# Nanobody design against a flavodoxin-like protein

The target is a flavodoxin-like fold domain-containing protein from Mycoplasmopsis pullorum.

Target sequence: MKKVLFLNGSISTRKNSFSSIVTQEIIDEYRRLNPDDEIIEYDLNKTHTGAIVHAHNLAEYYNQVDSDFWIDLLAKVDKIIITSSEINFSVSPVVKNFIDSITVPKKTFVYNRDSSINNPSQGLLNHLSVLIVTSRGSHESAYTWAATGEWLKNIWLFLGVPNVQHIDIHGTDLAENKNLSSQEIKNKYKDEIGKVLKEF

Starting nanobody, numbered sequentially along the chain: QVQLVESGGGLVQSGDSLRLSCTASGRSIIAYIMGWYRQAPGKRRELVADIDNDGSTDYADSVKGRFTISRDNTKDTVYLQMNSLKPEDTAVYYCNALNMFSGVQYWGKGTQVTVSS

Computed backbone of the complex, before any changes:
Amino acid sequence: MKKVLFLNGSISTRKNSFSSIVTQEIIDEYRRLNPDDEIIEYDLNKTHTGAIVHAHNLAEYYNQVDSDFWIDLLAKVDKIIITSSEINFSVSPVVKNFIDSITVPKKTFVYNRDSSINNPSQGLLNHLSVLIVTSRGSHESAYTWAATGEWLKNIWLFLGVPNVQHIDIHGTDLAENKNLSSQEIKNKYKDEIGKVLKEF
Amino acid sequence: QVQLVESGGGLVQSGDSLRLSCTASGRSIIAYIMGWYRQAPGKRRELVADIDNDGSTDYADSVKGRFTISRDNTKDTVYLQMNSLKPEDTAVYYCNALNMFSGVQYWGKGTQVTVSS
Repeated sequence: MKKVLFLNGSISTRKNSFSSIVTQEIIDEYRRLNPDDEIIEYDLNKTHTGAIVHAHNLAEYYNQVDSDFWIDLLAKVDKIIITSSEINFSVSPVVKNFIDSITVPKKTFVYNRDSSINNPSQGLLNHLSVLIVTSRGSHESAYTWAATGEWLKNIWLFLGVPNVQHIDIHGTDLAENKNLSSQEIKNKYKDEIGKVLKEF
Repeated sequence: QVQLVESGGGLVQSGDSLRLSCTASGRSIIAYIMGWYRQAPGKRRELVADIDNDGSTDYADSVKGRFTISRDNTKDTVYLQMNSLKPEDTAVYYCNALNMFSGVQYWGKGTQVTVSS
């Protein structure tokens, strides 16, 4: 039995939105493939809205965001599914805040004591597998310089996660996608979900 | 843009105590892990002790129970109380400030500690 932490960082609140339908299919297919696994869900839109790190709360920030609770939880789970809307070519603010709340020297990574330019740090989350799920309205060929998924993947790699998979939900605002049924949306992503979950 | 100035080094006899101070200027140390490192002639520089902004400490095994690191964020100063000094503690002691959020490090110029038998 594996424990899976599902962290919702999407700002889409509708159950029938394109991204919500794909995300639910990911969860449903995971459960079908892994019926004995436990999924623990948190909505980052509820848990990471209170404080952000800034110049005047540097000493208090980690306590304000309950950093130790989240780090302890990361130590107890085997897998993470984390979703983020792409907002202004970046992760949602609550996902960024979650990353900030768990990126703590000596707890989730260490700086190398020799200050090596080529090897300055080592991540500690070596037991985790992570699936990142990003969503954006534009066509997959638009704004190819935007690196939201790559950024989020690299943060988990920095934290020492050896297996990071990515599903990019794109084109959600395109006319060709606006009138798709839930089943048509699921079918559009079915093969990618199957392939990714096999490696996750 | 953090400058670190160490003081309090000197020549002492085995069994004596010394207190090192390191004062930062340019920025507050509140977002920094502050530390003391030492380097004896012909040896690699090694961590002696560090202290996080929440007061959590870490010590090299060779100094546990004898040395105590502390910080005063209102004075931007970190201290190393060194008790029961041994000749093996002879080294240049360096102050280090490591930004918890960026990983950028700053080093002091060092202060000599010499322990005679």

All structures and outcomes here are computed, not measured, with each substitution's effect inferred from how a model rates the predicted interface.

## CDR3 and CDR1

What happens when L98F puts an aromatic ring in the binder's CDR3? The substitution is predicted to diminish binding sharply. Leu98 rests against the target's Tyr111, whereas the mutant cannot be placed on the target with confidence. The larger, more rigid phenylalanine may not fit the space that leucine fills.

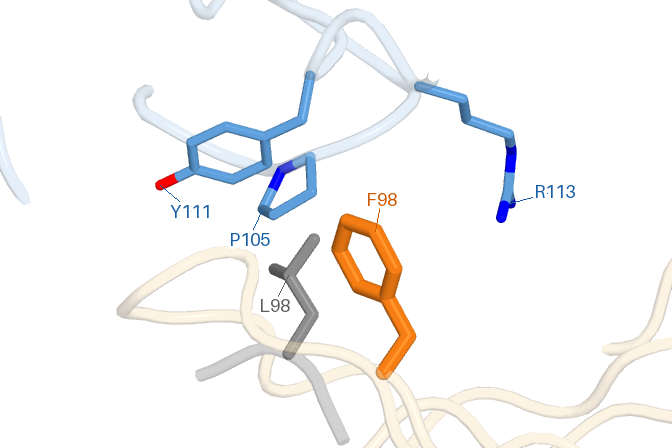
L98F near the target's Pro105, Tyr111 and Arg113, with the old side chain in gray, the new one in orange and target residues in blue. Dashes in these pictures mark polar contacts in a single prediction; the text goes by what most predictions agree on, which may be fewer bonds.

Does it matter if A31G removes a methyl group from CDR1? Predicted binding is essentially unchanged. Ala31 touches the target's Leu58, while glycine makes no consistent contact, and the binder's Tyr37 now meets the target's Arg113. The methyl contact seems dispensable, and the starting design is kept.

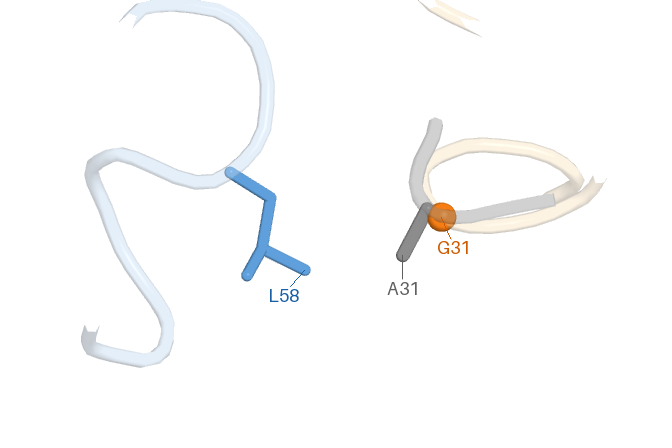
A31G beside the target's Leu58.

How does the CDR3 substitution F101V fare? It is predicted to diminish binding. Phe101 lies against a hydrophobic patch formed by the target's Val53, Leu58 and Tyr62, and with valine no reliable pose emerges. Valine is also nonpolar, but probably too short to cover the same surface.

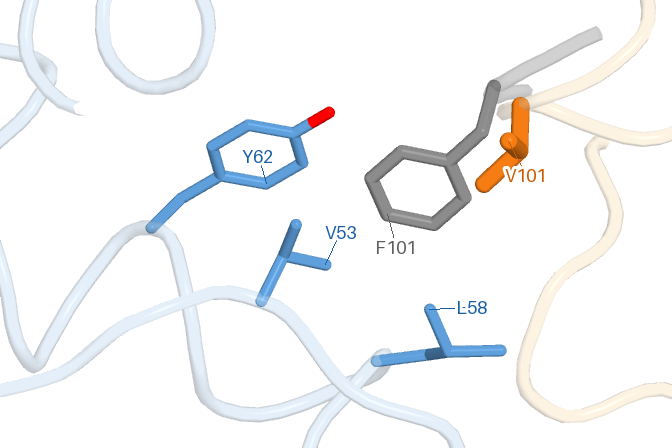
F101V with the target's Val53, Leu58 and Tyr62.

What does G103N do further along CDR3? Predicted binding falls steeply. Gly103 forms a backbone hydrogen bond to the target's Tyr111, but the mutant has no dependable placement. Glycine allows close approach and unusual backbone angles, either of which a side chain could disturb.

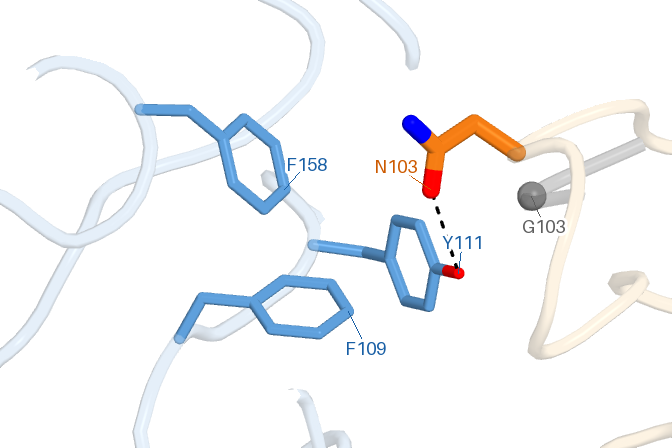
G103N among the target's Phe109, Tyr111 and Phe158.

What is the effect of tryptophan in CDR1, through I33W? This mutant is predicted to diminish binding. Ile33 sits against the target's Pro105, a compact nonpolar pairing, and with tryptophan the model finds no convincing arrangement. Crowding by the bulky indole is a plausible cause.

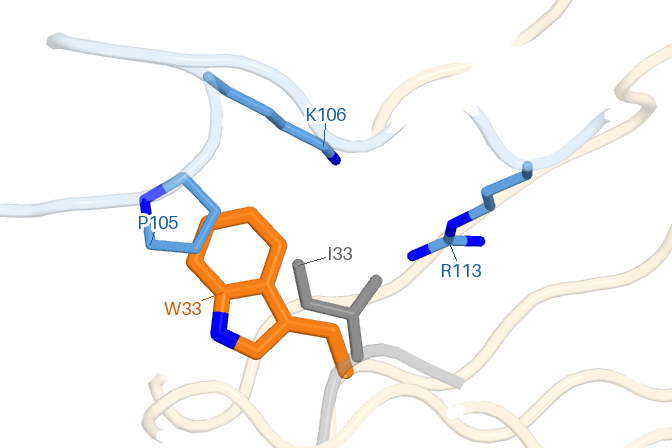
I33W near the target's Pro105, Lys106 and Arg113.

And if the CDR3 glycine becomes serine, in G103S? The substitution is predicted to diminish binding, though less severely than asparagine. The mutant's pose is too uncertain to show whether the backbone bond to the target's Tyr111 survives. Both results suggest that this position has little tolerance for a side chain, so the starting sequence remains the best design so far.

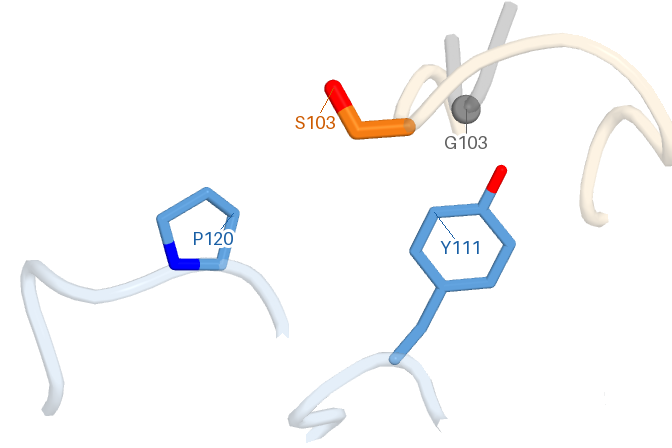
G103S with the target's Tyr111 and Pro120.

## CDR2 and CDR3

What follows when N53F swaps a polar CDR2 residue for an aromatic one? It is predicted to boost binding. Asn53 only grazes the target's Leu58 and Ala59, whereas Phe53 settles against the target's Tyr62 and Val104, where a ring can plausibly bury more nonpolar surface.

Other contacts shift too. The binder's Phe101 and Ser102 gain backbone hydrogen bonds to the target's Tyr111, and the binder's Gln105 bonds to the backbone of the target's Arg113, while Phe101 loses touch with the target's Val53. The benefit may therefore come partly from a reseated CDR3. N53F is carried forward.

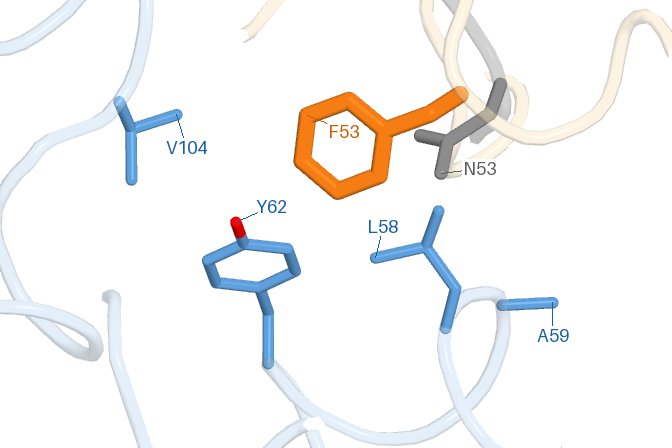
N53F with the target's Leu58, Ala59, Tyr62 and Val104.

How does S56I, also in CDR2, compare with this design? It leaves predicted binding about level. Ser56 has no stable partner, and isoleucine merely brushes the target's Lys106 and Lys107. The binder's Asp58 also loses a salt bridge to Lys106, which may offset any small gain. Serine stays.

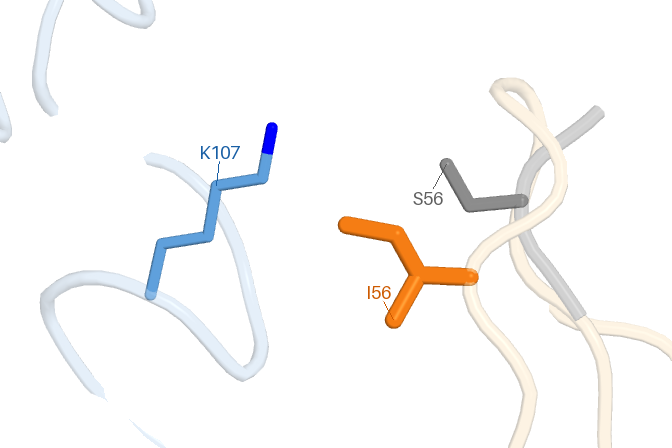
S56I beside the target's Lys107.

What changes with M100F in CDR3? The model predicts no real difference in binding. Like Met100, phenylalanine contacts the target's Tyr62 and Pro105 and forms a backbone hydrogen bond to Tyr111, and it also reaches the target's Val104. However, the binder's Asp52 loses its salt bridge to the target's Lys106, and the binder's Asn96 and Leu98 both let go of the target's Arg113. Gains and losses may cancel, and methionine is retained.

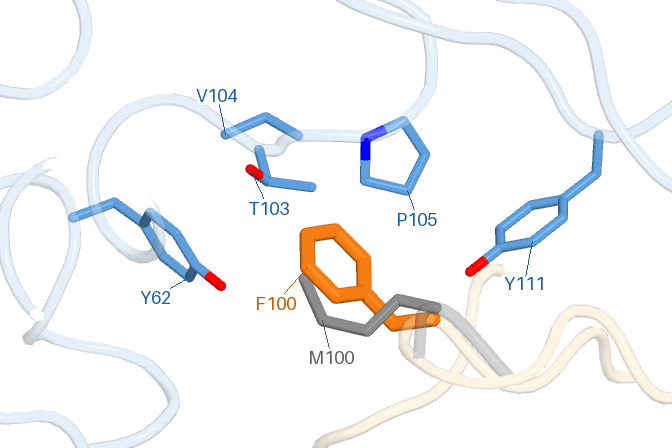
M100F with the target's Tyr62, Thr103, Val104, Pro105 and Tyr111.

What about isoleucine at the next position, F101I? This substitution is predicted to diminish binding greatly. In the best design so far, Phe101 leans on the target's Leu58 and bonds through its backbone to the target's Tyr111, but the mutant yields no trustworthy pose. Isoleucine, like valine, branches close to the backbone and lacks a flat ring, so shape appears to matter as well as hydrophobicity.

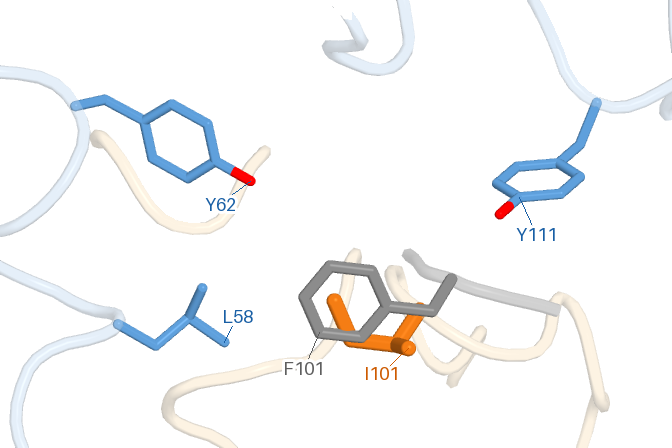
F101I near the target's Leu58, Tyr62 and Tyr111.

What happens when D52T removes a negative charge from CDR2? The mutant is predicted to boost binding. Asp52 forms a salt bridge with the target's Lys106, while threonine nestles against that same lysine, and the binder's Ile30 gains a contact with the target's Leu58. Lysine has a long hydrocarbon stem that threonine's methyl group could suit, and with the binder's Asp50 close by, another acid may be unnecessary. D52T joins N53F in the best design so far.

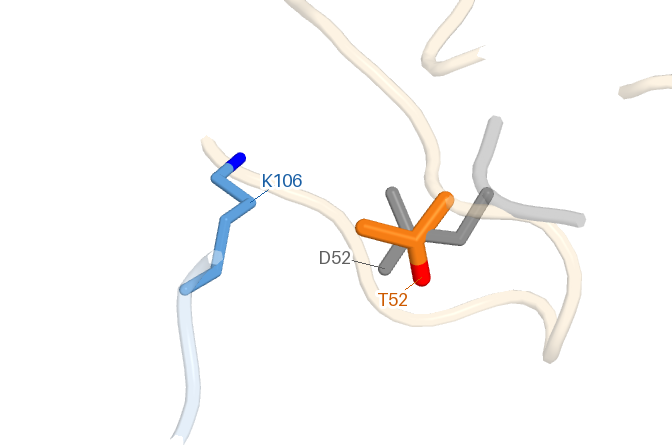
D52T against the target's Lys106.

How does F101V behave with both CDR2 substitutions in place? Here it is predicted to diminish binding by a wide margin. Phe101 still contacts the target's Leu58 and hydrogen-bonds to Tyr111, and valine again leaves the pose unresolved. The changes in CDR2 do not seem to relieve the need for this ring.

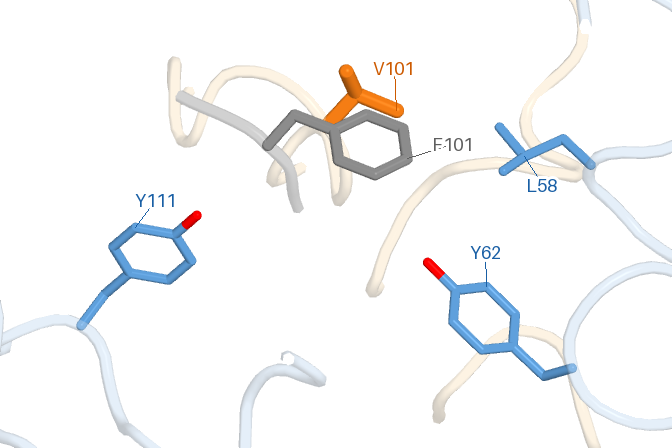
F101V alongside the target's Leu58, Tyr62 and Tyr111.

Does the neighboring CDR3 substitution S102N make a difference? Predicted binding holds steady. Serine and asparagine make the same backbone hydrogen bond to the target's Tyr111. Because that bond uses the main chain, the choice between these polar side chains probably matters little. Ser102 is kept.

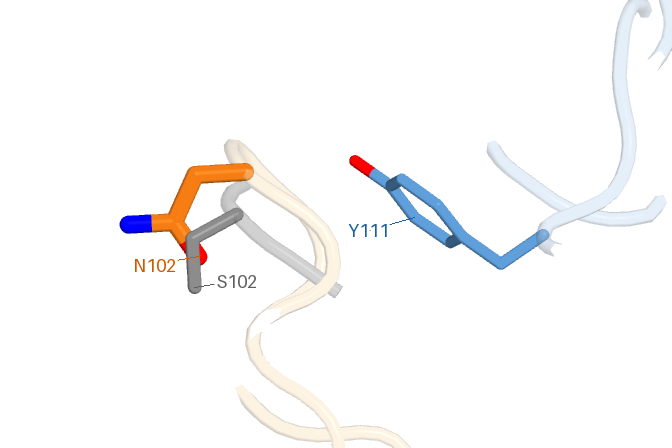
S102N next to the target's Tyr111.

## CDR2 beside the target's lysines

What comes of removing another CDR2 charge with D54V? It is predicted to diminish binding. Asp54 forms a salt bridge with the target's Lys107, although it also lies near the like-charged Asp68 of the target. Valine has no lasting contact at all. The salt bridge is apparently worth more than relief from the repulsion, so aspartate stays.

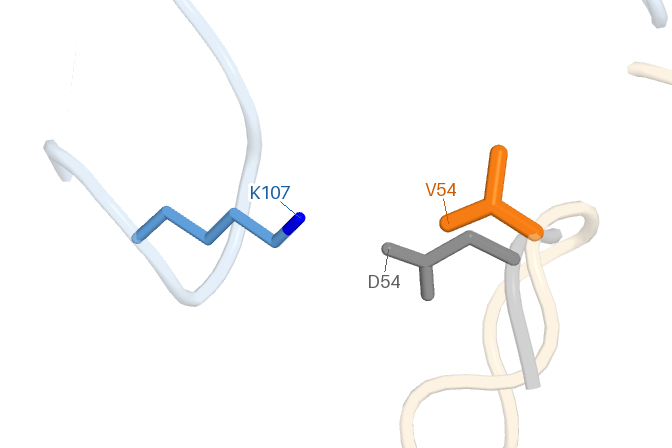
D54V near the target's Lys107.

What does S56I do now that the binder carries Thr52? This time it is predicted to boost binding. Where Ser56 has no steady partner, isoleucine lies against the target's Lys106 and Lys107, presumably along their hydrocarbon stems. The binder's Gln105 loses its hydrogen bond to the backbone of the target's Arg113, but Asp58 of the binder forms a salt bridge with Lys106 in this mutant. Only D52T separates this background from the earlier S56I mutant, which suggests that threonine helps the isoleucine seat itself. S56I is carried forward.

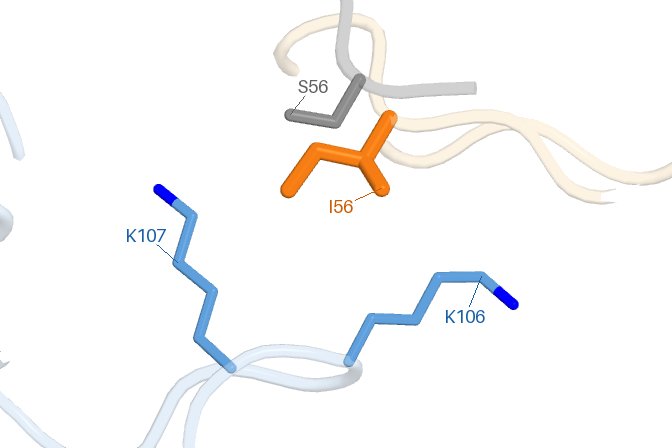
S56I with the target's Lys106 and Lys107.

## The whole interface

The best design overall combines D52T, N53F and S56I, all in CDR2. It is predicted to bind far better than the starting nanobody, although its modelled interface is only moderately confident.

Final sequence: QVQLVESGGGLVQSGDSLRLSCTASGRSIIAYIMGWYRQAPGKRRELVADITFDGITDYADSVKGRFTISRDNTKDTVYLQMNSLKPEDTAVYYCNALNMFSGVQYWGKGTQVTVSS

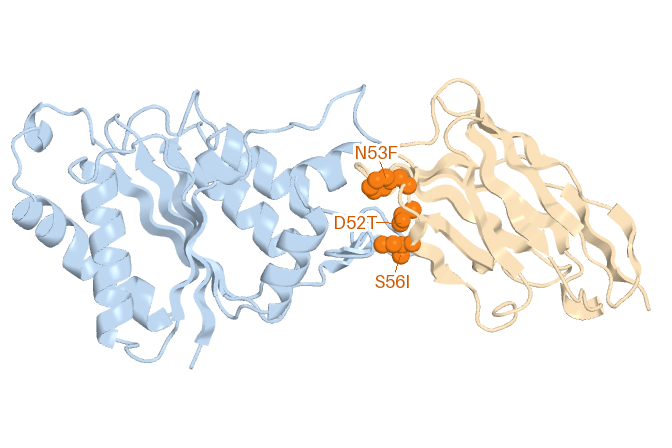
The final complex, with the target in pale blue, the binder in pale orange and the side chains that differ from the start as orange spheres.

## What this target wants from a binder

The predictions favor nonpolar cover for the target's Leu58, Ala59, Tyr62 and Pro105, supplied by the binder's Ile30, Ile33, Phe53, Met100 and Phe101. Aromatic rings suit binder positions 53 and 101, while position 100 accepts either methionine or phenylalanine. At the target's Tyr111, they favor leucine at binder position 98 and backbone hydrogen bonding from CDR3, with glycine kept at 103.

The target's basic residues appear to want both charge and nonpolar contact. In the final model, the binder's Asp50 pairs with Lys106 and Arg113, its Asp54 with Lys107 and its Asp58 with Lys106, while framework Leu47 rests against Arg113. Uncharged side chains are favored alongside the lysines: threonine at binder position 52 and, once that is present, isoleucine at 56.

The predictions argue against bulky rings at binder positions 33 and 98, valine or isoleucine at 101, serine or asparagine at 103, and trading the acid at 54 for valine.